User: Which surface does this antibody Fv cover on its target, a BolA family transcriptional regulator from a Planctomycetota bacterium?

Target: MENQDIAKIITDAISGASCEVTDLTGTADHWGVKVVWSGFAELPLIQQHKKVMEAVRPYMTDGTNEIHAVQISTFSEND

Starting Fv: VH: QVQLQQPGAELVQPGTSVRLSCKASGYTFTSHFMHWVKQRPGQGLEWIGEIYPGNGNTNYNEKFKTKATLTVDKSSSTAYMQLSSLTSEDSAVYYCTRTGEFGFAFAYWGQGTLVTVSA VL: DIQMTQSPASLSASVGETVTITCRASGNIDIFVAWYQQKQGKSPQLLVYNAFFLADGVPSRFSGSESGTQYSLKINSLQPEDFGSYYCQHALSLPWTFGSGTKLELK

Computed backbone of the complex, before any changes:
């Protein structure tokens, strides 16, 4: 699984979001995921993270197991 | 289900080396970092280092860079840590551990190996 | 390197009480904090990851929170099985570091 595949999974699940994906370990083991979506401004931080976690969960251990680990950051606007 | 199996104890002499083992099961061994953590009796936890079994890449805590050597045997799904030039400061429980799915929290732990360095 | 300053070092409490353990990070680590429970003679067990989220099987009486660089683990209505040691861990980037621990003892 590549950076653009992970980004597409998230942007398909959260319409209007943008997503930057980084291979934090250089081994495709842990992915850094920075999600920007204006709708996060209406959500508490825990719910922002929960929304991204649920988007990727079908591809993790209890799903397809194509994604092993994700570190998530959420923002309501671009920096 | 993820399991990490470690021998319970090692009794060793000062100035020697010991190799600790951690046998993994219940997941794809080559696709997850294995970490090692030291705990002295009645003390806190110290991260020693990590190894990626798929390619053998390692990262060490600077404090342990000359003390510990991490290796793997992919065919047996076993991670190893060799501790060199043993002193009484090395007497501790040593855990192998693996991260979970969200970030770098350690979700899975071996039972630990108690290393006792005695004169 | 990020240091985690954990307090208190020890805490005495009765079954049914509510307690809070804190860690302060020496730098900005966002939400990337984990909490562990360790019972006497056992391995650590993950309680909380990413400051807020309970690991599988962890009772809802445990909760995590953050404010700036301060992170808290709260245990509502202590049960007999909750006594033991607790550690925070910074999880942003290498090297991984732990707080010095809090020993929670039955009063």
């Amino acid at each position: 699984m590549e950076n653009q595949d992970i980004a597409k999974i998230i942007t398909d699940a959260i319409s209007g979001a943008s997503c930057e994906v980084t291979d934090l370990t250089g081994t495709a083991d842990h992915w850094g995921v920075k999600v920007v979506w204006s709708g996060f401004a209406e959500l508490p931080l825990i719910q922002q993270h929960k929304k991204v976690m649920e988007a990727v969960r079908p591809y993790m251990t209890d799903g397809t197991n194509e994604i092993h680990a994700v570190q998530i950051s959420t923002f309501s606007e671009n920096d | 289900q993820v399991q990490l199996q470690q021998p319970g104890a090692e009794l060793v002499q000062p100035g020697t080396s010991v190799r600790l083992s951690c046998k993994a099961s219940g997941y794809t061994f080559t696709s997850h970092f294995m970490h090692w953590v030291k705990q002295r009796p009645g003390q806190g936890l110290e991260w020693i280092g990590e190894i990626y079994p798929g390619n053998g890449n390692t990262n060490y805590n600077e404090k342990f860079k000359t003390k510990a050597t991490l290796t793997v045997d992919k065919s047996s799904s076993t991670a190893y840590m060799q501790l060199s030039s043993l002193t009484s400061e090395d007497s501790a429980v040593y855990y192998c551990t693996r991260t979970g799915e969200f970030g770098f929290a350690f979700a899975y732990w071996g039972q630990g190996t108690l290393v006792t360095v005695s004169a | 390197d990020i240091q985690m300053t954990q307090s208190p070092a020890s805490l005495s409490a009765s079954v049914g009480e509510t307690v809070t353990i804190t860690c302060r990070a020496s730098g900005n680590i966002d939400i990337f904090v984990a909490w562990y429970q360790q019972k006497q003679g056992k391995s650590p067990q993950l309680l909380v990851y990413n400051a807020f989220f309970l690991a599988d099987g962890v009772p809802s009486r445990f909760s995590g929170s953050e404010s700036g660089t301060q992170y808290s683990l709260k245990i509502n209505s202590l049960q007999p099985e909750d006594f033991g040691s607790y550690y925070c861990q910074h999880a942003l980037s290498l090297p991984w570091t732990f707080g010095s621990g809090t020993k929670l003892e039955l009063k």

Expert: It covers a helical face, a neighbouring strand and the surrounding loops. All structures and outcomes here are predicted, not measured. H: and L: mark the binder's heavy and light chains, target residues have no prefix, and numbering is sequential along each chain.

The third heavy-chain loop pairs its backbone with V70 on the strand. The light chain covers helical L45, I46, H49 and M53.

User: L:F53 lies against I46, H49 and M53, and H:H32 against H68. Is H:H32R+L:F53N expected to enhance or reduce affinity?

Expert: Expected to reduce it sharply. No reliable pose emerges to explain why, though asparagine may cover that greasy helix poorly.

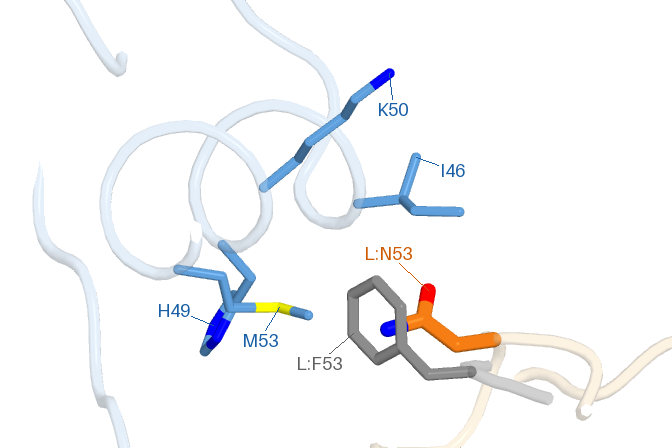
L:F53N beside I46, H49 and M53, with the old side chain gray, the new orange and target residues blue. Only one of the repeated predictions is pictured each time, with dashes for its possible hydrogen bonds; some don't hold up in repeat predictions, and the text doesn't count them.

User: H:F33 rests on T25 and T27, and L:F53 on the helix. Would H:F33P+L:F53Y help or hurt?

Expert: Hurt badly, by prediction. The binder's placement is uncertain; proline may distort the backbone, but either edit could be responsible.

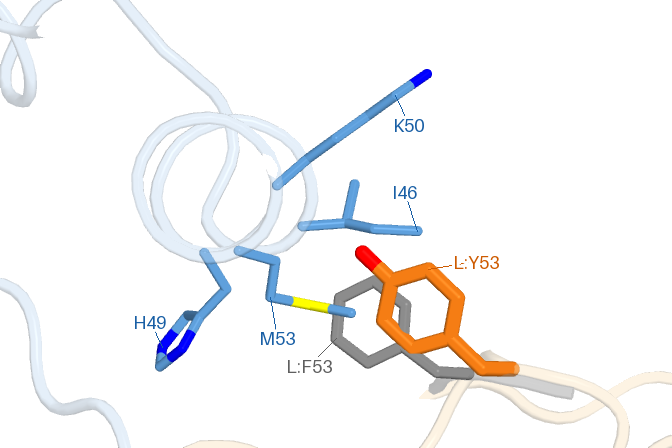
L:F53Y beside I46, H49 and M53.

User: H:F104 meets L24, H30 and Q71, while L:L92 grazes Q71. Does H:F104K+L:L92F bind more tightly than the current lead?

Expert: No, predicted binding is far weaker, with no dependable pose. Burying lysine's charge in place of a ring may be costly.

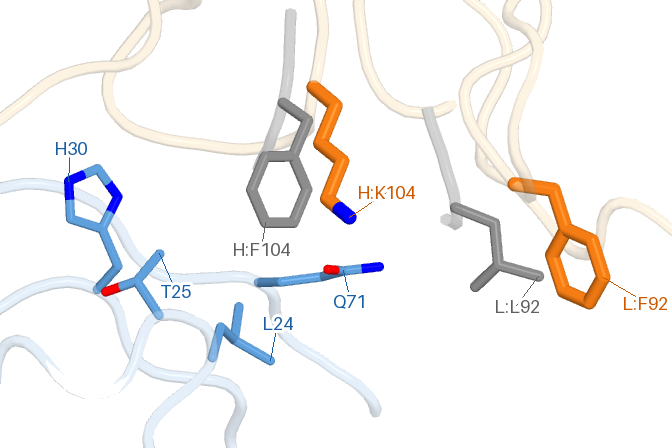
H:F104K+L:L92F near L24, H30 and Q71.

User: With H:F33 on the two threonines and H:F104 on L24, H30 and Q71, does H:F33H+H:F104Y help or hurt?

Expert: It hurts greatly in the prediction. Both rings become more polar, but no trustworthy structure shows whether that is why.

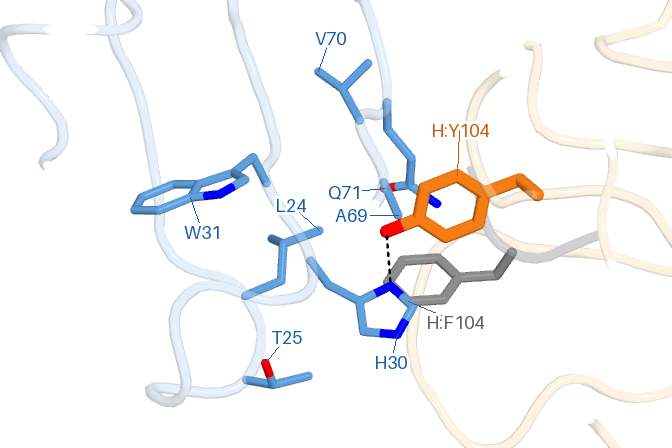
H:F104Y among L24, H30, V70 and Q71.

User: H:F102 nestles among M53, M60, V70 and I72, and L:F52 covers L45 and I46. Does H:F102I+L:F52L reduce binding?

Expert: Yes, predicted binding falls. H:I102 keeps only M53, L:L52 just brushes L45, and H:G103 loses its hydrogen bond to H30. The smaller side chains probably underfill these hydrophobic sites.

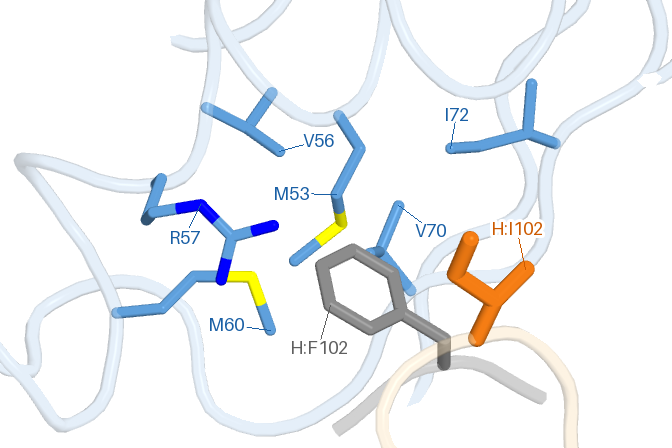
H:F102I among M53, M60, V70 and I72.

User: The H:S31 backbone hydrogen-bonds to H68, which H:H32 also touches. Is H:S31D+H:H32Y expected to enhance or reduce affinity?

Expert: Expected to enhance it, making this the current lead. Both new residues lie against H68, the backbone bond goes, and L:F53 gains K50. Fuller packing around H68 may help, though neither edit can be credited alone.

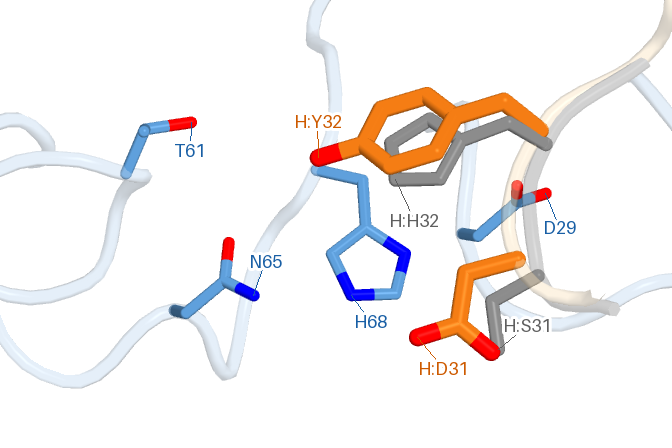
H:S31D+H:H32Y near T61, N65 and H68.

User: H:F33 contacts T25 and T27, and the H:G103 backbone bonds to H30 and V70. Would H:F33L+H:G103D help or hurt?

Expert: Hurt severely, as modelled. H:L33 turns to D29, H:D103 loses both backbone bonds, and H:F104 leaves Q71. In this background, the pair seems to unseat the loop from the strand.

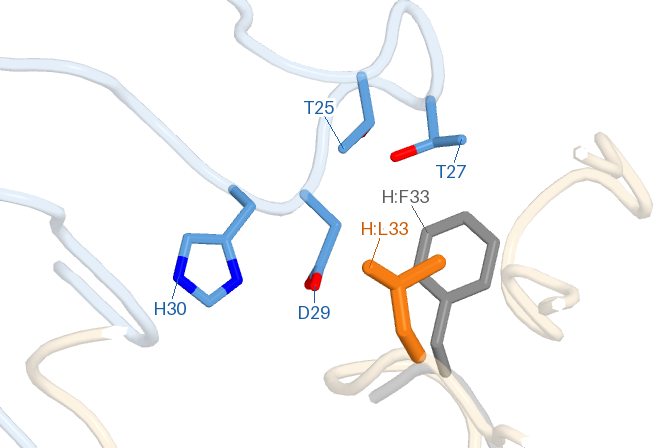
H:F33L near T25, T27, D29 and H30.

User: H:Y32 leans on H68, and H:F104 on L24, T25, H30 and Q71. Does H:Y32N+H:F104Q bind more tightly than the current lead?

Expert: No, computed binding is much weaker. Both amides make only glancing contact, and H:D31 sits near the like-charged D29. Losing two broad rings probably removes supporting packing.

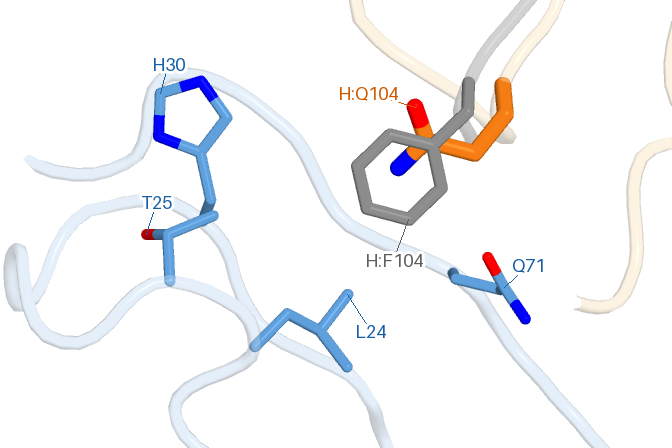
H:F104Q near L24, T25, H30 and Q71.

User: H:G103 bonds to H30 and V70, and L:F32 rests on Q71. Does H:G103D+L:F32H help or hurt?

Expert: It is predicted to help and becomes the current lead. H:D103 keeps both backbone bonds and adds a hydrogen bond to Q71, which L:H32 still touches. More polar surroundings may suit that glutamine's amide.

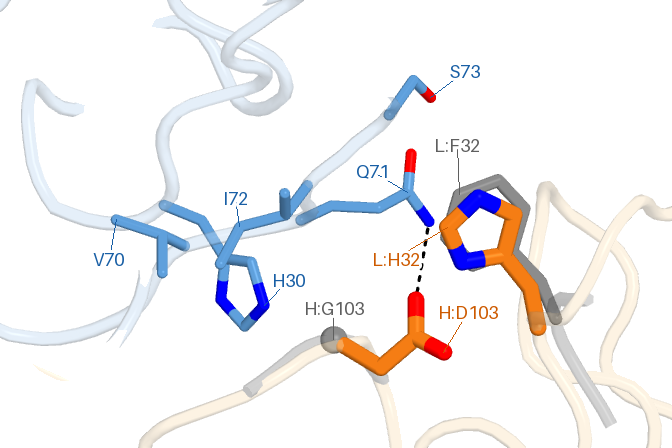
H:G103D+L:F32H near H30, V70 and Q71.

User: H:F33 now touches T25, while H:E101 contacts M60 and bonds to T61 and V70. Does H:F33I+H:E101D reduce binding?

Expert: Yes, it lowers predicted binding. H:D101 preserves those contacts, but H:I33 only skims T25 and H30. That hints at a poor fit for isoleucine, which branches close to the backbone.

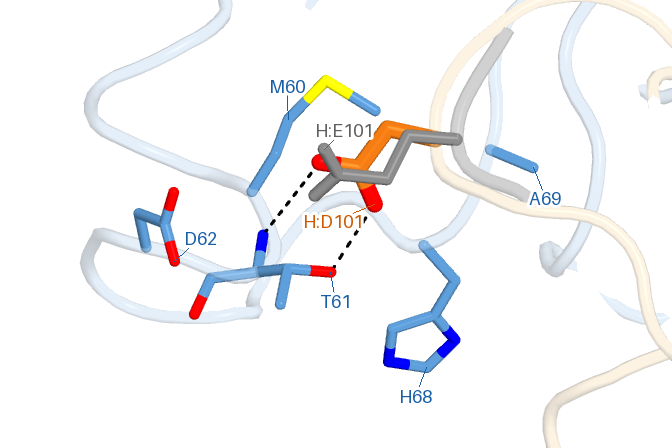
H:E101D near M60 and T61.

User: H:Y32 sits on H68, and L:F52 on L45 and I46. Is H:Y32H+L:F52L expected to enhance or reduce affinity?

Expert: Expected to do neither, so the current lead stays. Both replacements keep those partners, suggesting that histidine and leucine supply enough surface here.

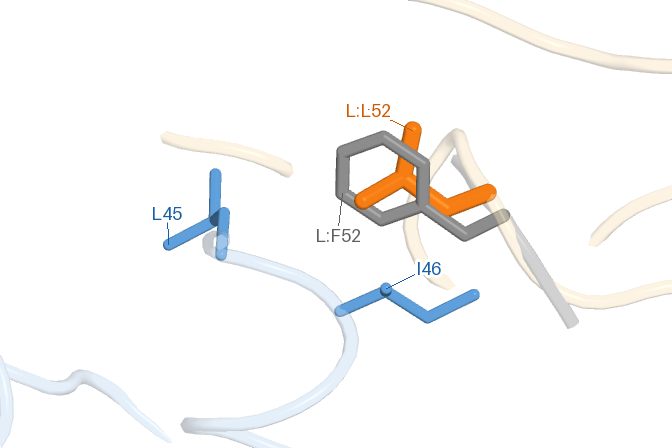
L:F52L beside L45 and I46.

User: H:F33 touches T25, and the L:A91 backbone bonds to Q71. Would H:F33L+L:A91T help or hurt?

Expert: Help, by prediction, and both edits join the current lead. H:L33 fits against T25, T27 and H30 and makes a backbone bond to H30. L:T91 keeps the Q71 bond, while H:D103 loses its bonds to H30 and Q71.

This design differs from the unfavourable H:F33L+H:G103D round only by L:F32H+L:A91T, so the light chain apparently determines whether that heavy-chain pair fits.

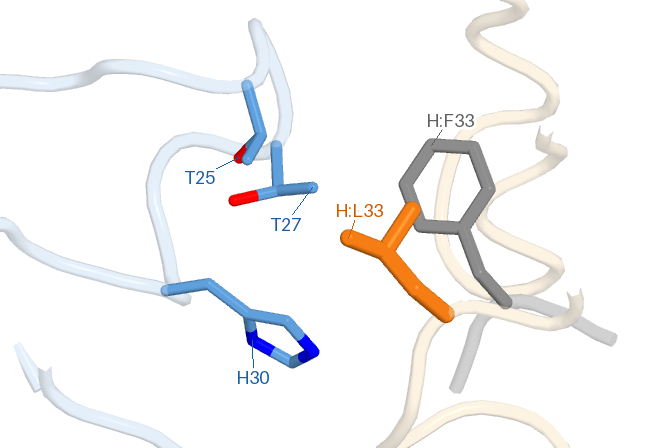
H:F33L near T25, T27 and H30.

User: H:D31 bonds to H68, and H:L33 contacts T25, T27 and H30. Does H:D31S+H:L33F bind more tightly than the current lead?

Expert: No, modelled binding is far weaker. H:S31 hardly reaches H68, H:F33 keeps only T25, and neighbours lose bonds to T61 and D29. The replaced pair probably supports a wider hydrogen-bond network.

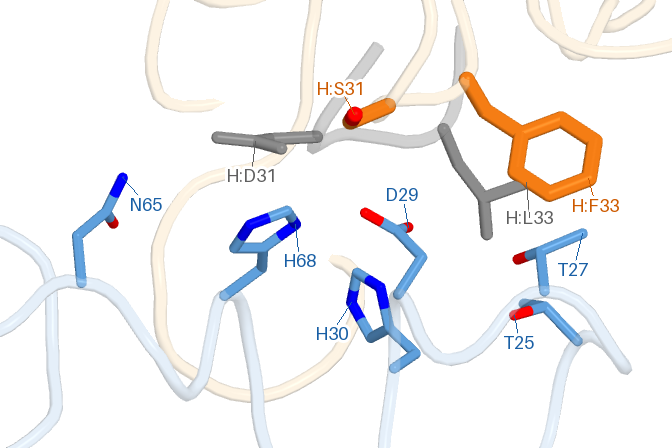
H:D31S+H:L33F near T25, T27, H30 and H68.

User: H:E101 bonds to T61 and V70, while H:F104 spans L24, T25, H30 and A69 through Q71. Does H:E101Y+H:F104L help or hurt?

Expert: It hurts predicted binding greatly. H:Y101 keeps the V70 backbone pairing but loses its T61 bonds, and H:L104 holds only L24. Lost polar anchoring and lost packing could both contribute.

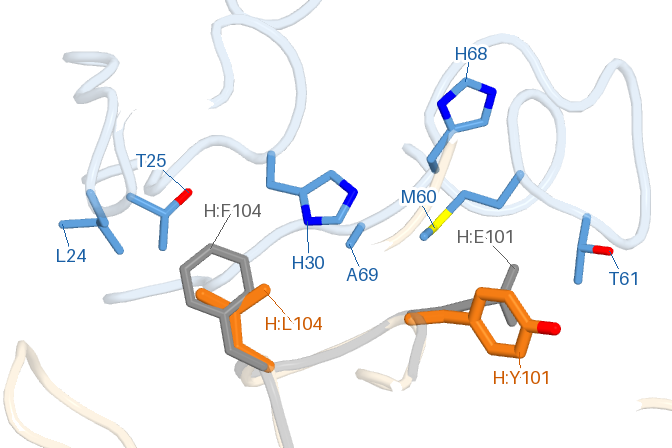
H:E101Y+H:F104L near L24, H30, M60 and T61.

User: H:E50 grazes T25, and L:D30 grazes S73. Does H:E50P+L:D30E reduce binding?

Expert: Yes, steeply, as computed. L:E30 gains a hydrogen bond to S73, but H:P50 makes no lasting contact, and H:L33 loses its T25 packing and H30 bond. Proline may disturb the binder strand beside H:L33.

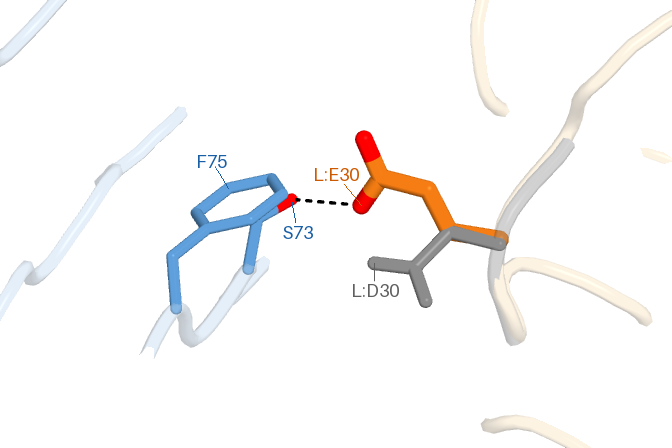
L:D30E near S73 and F75.

User: L:H32 touches Q71 and bonds to S73, while L:F52 covers L45 and I46. Is L:H32F+L:F52L expected to enhance or reduce affinity?

Expert: Expected to reduce it greatly. L:L52 keeps its partners, while L:F32 lies along Q71, I72 and S73 without the hydrogen bond. H:N55 and H:N57 also lose bonds to the target backbone. Extra packing apparently cannot replace these polar contacts.

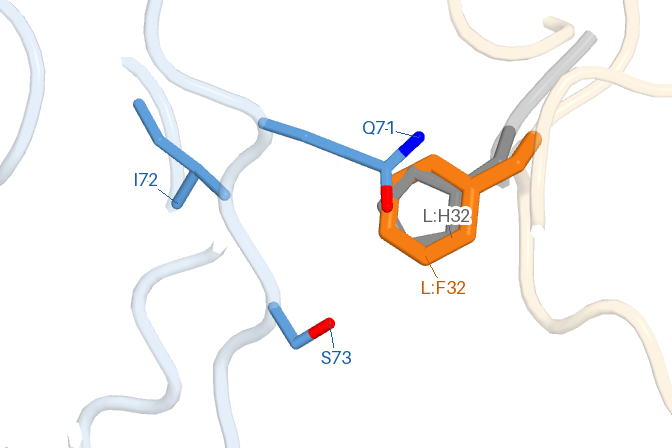
L:H32F beside Q71, I72 and S73.

User: H:Y32 touches H68 and bonds to T61, and L:H32 engages Q71 and S73. Would H:Y32H+L:H32F help or hurt?

Expert: Hurt badly, by prediction. The rings still meet H68 and Q71, but the T61 and S73 bonds vanish. Since H:Y32H+L:F52L is neutral in an earlier background, L:H32F is the likelier cause in both rounds containing it, though it is never isolated.

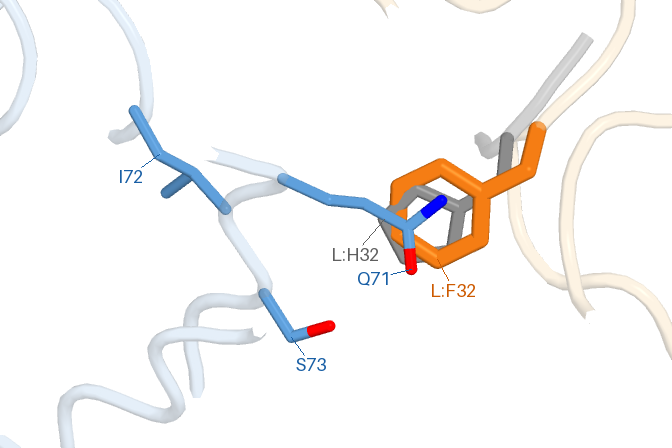
L:H32F near Q71, I72 and S73.

User: Which design comes out best overall?

Expert: The one carrying H:S31D+H:H32Y+H:F33L+H:G103D+L:F32H+L:A91T. It has a confidently modelled interface and far better predicted binding than the start.

Final Fv: VH: QVQLQQPGAELVQPGTSVRLSCKASGYTFTDYLMHWVKQRPGQGLEWIGEIYPGNGNTNYNEKFKTKATLTVDKSSSTAYMQLSSLTSEDSAVYYCTRTGEFDFAFAYWGQGTLVTVSA VL: DIQMTQSPASLSASVGETVTITCRASGNIDIHVAWYQQKQGKSPQLLVYNAFFLADGVPSRFSGSESGTQYSLKINSLQPEDFGSYYCQHTLSLPWTFGSGTKLELK

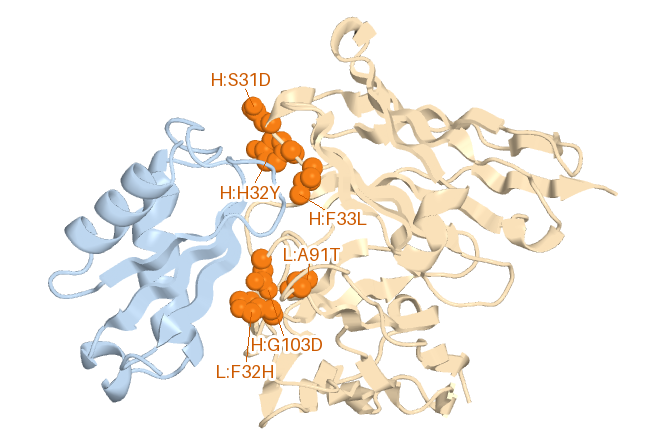
The final complex, with the target pale blue, the binder pale orange and side chains changed from the start as orange spheres.

User: What does this target want from a binder?

Expert: The predictions favor a loop that pairs its backbone with V70 and carries two phenylalanines, H:F102 toward M53 and M60 and H:F104 toward L24 and H30. H:E101 supplies a carboxylate for T61. The helix suits hydrophobic cover from L:I31, L:F52 and L:F53, with leucine sometimes tolerated in place of L:F52.

Around that core, they favor H:D31 and H:Y32 against H68, and a ring able to hydrogen-bond, L:H32, beside Q71 and S73. H:L33 and H:D103 fare well together alongside L:H32 and L:T91, but poorly without that pair.

Designs that shrink the core phenylalanines, make them polar, replace L:F53 or introduce proline all fare worse in prediction. Because every edit comes paired, these preferences are firmest for the combinations tried.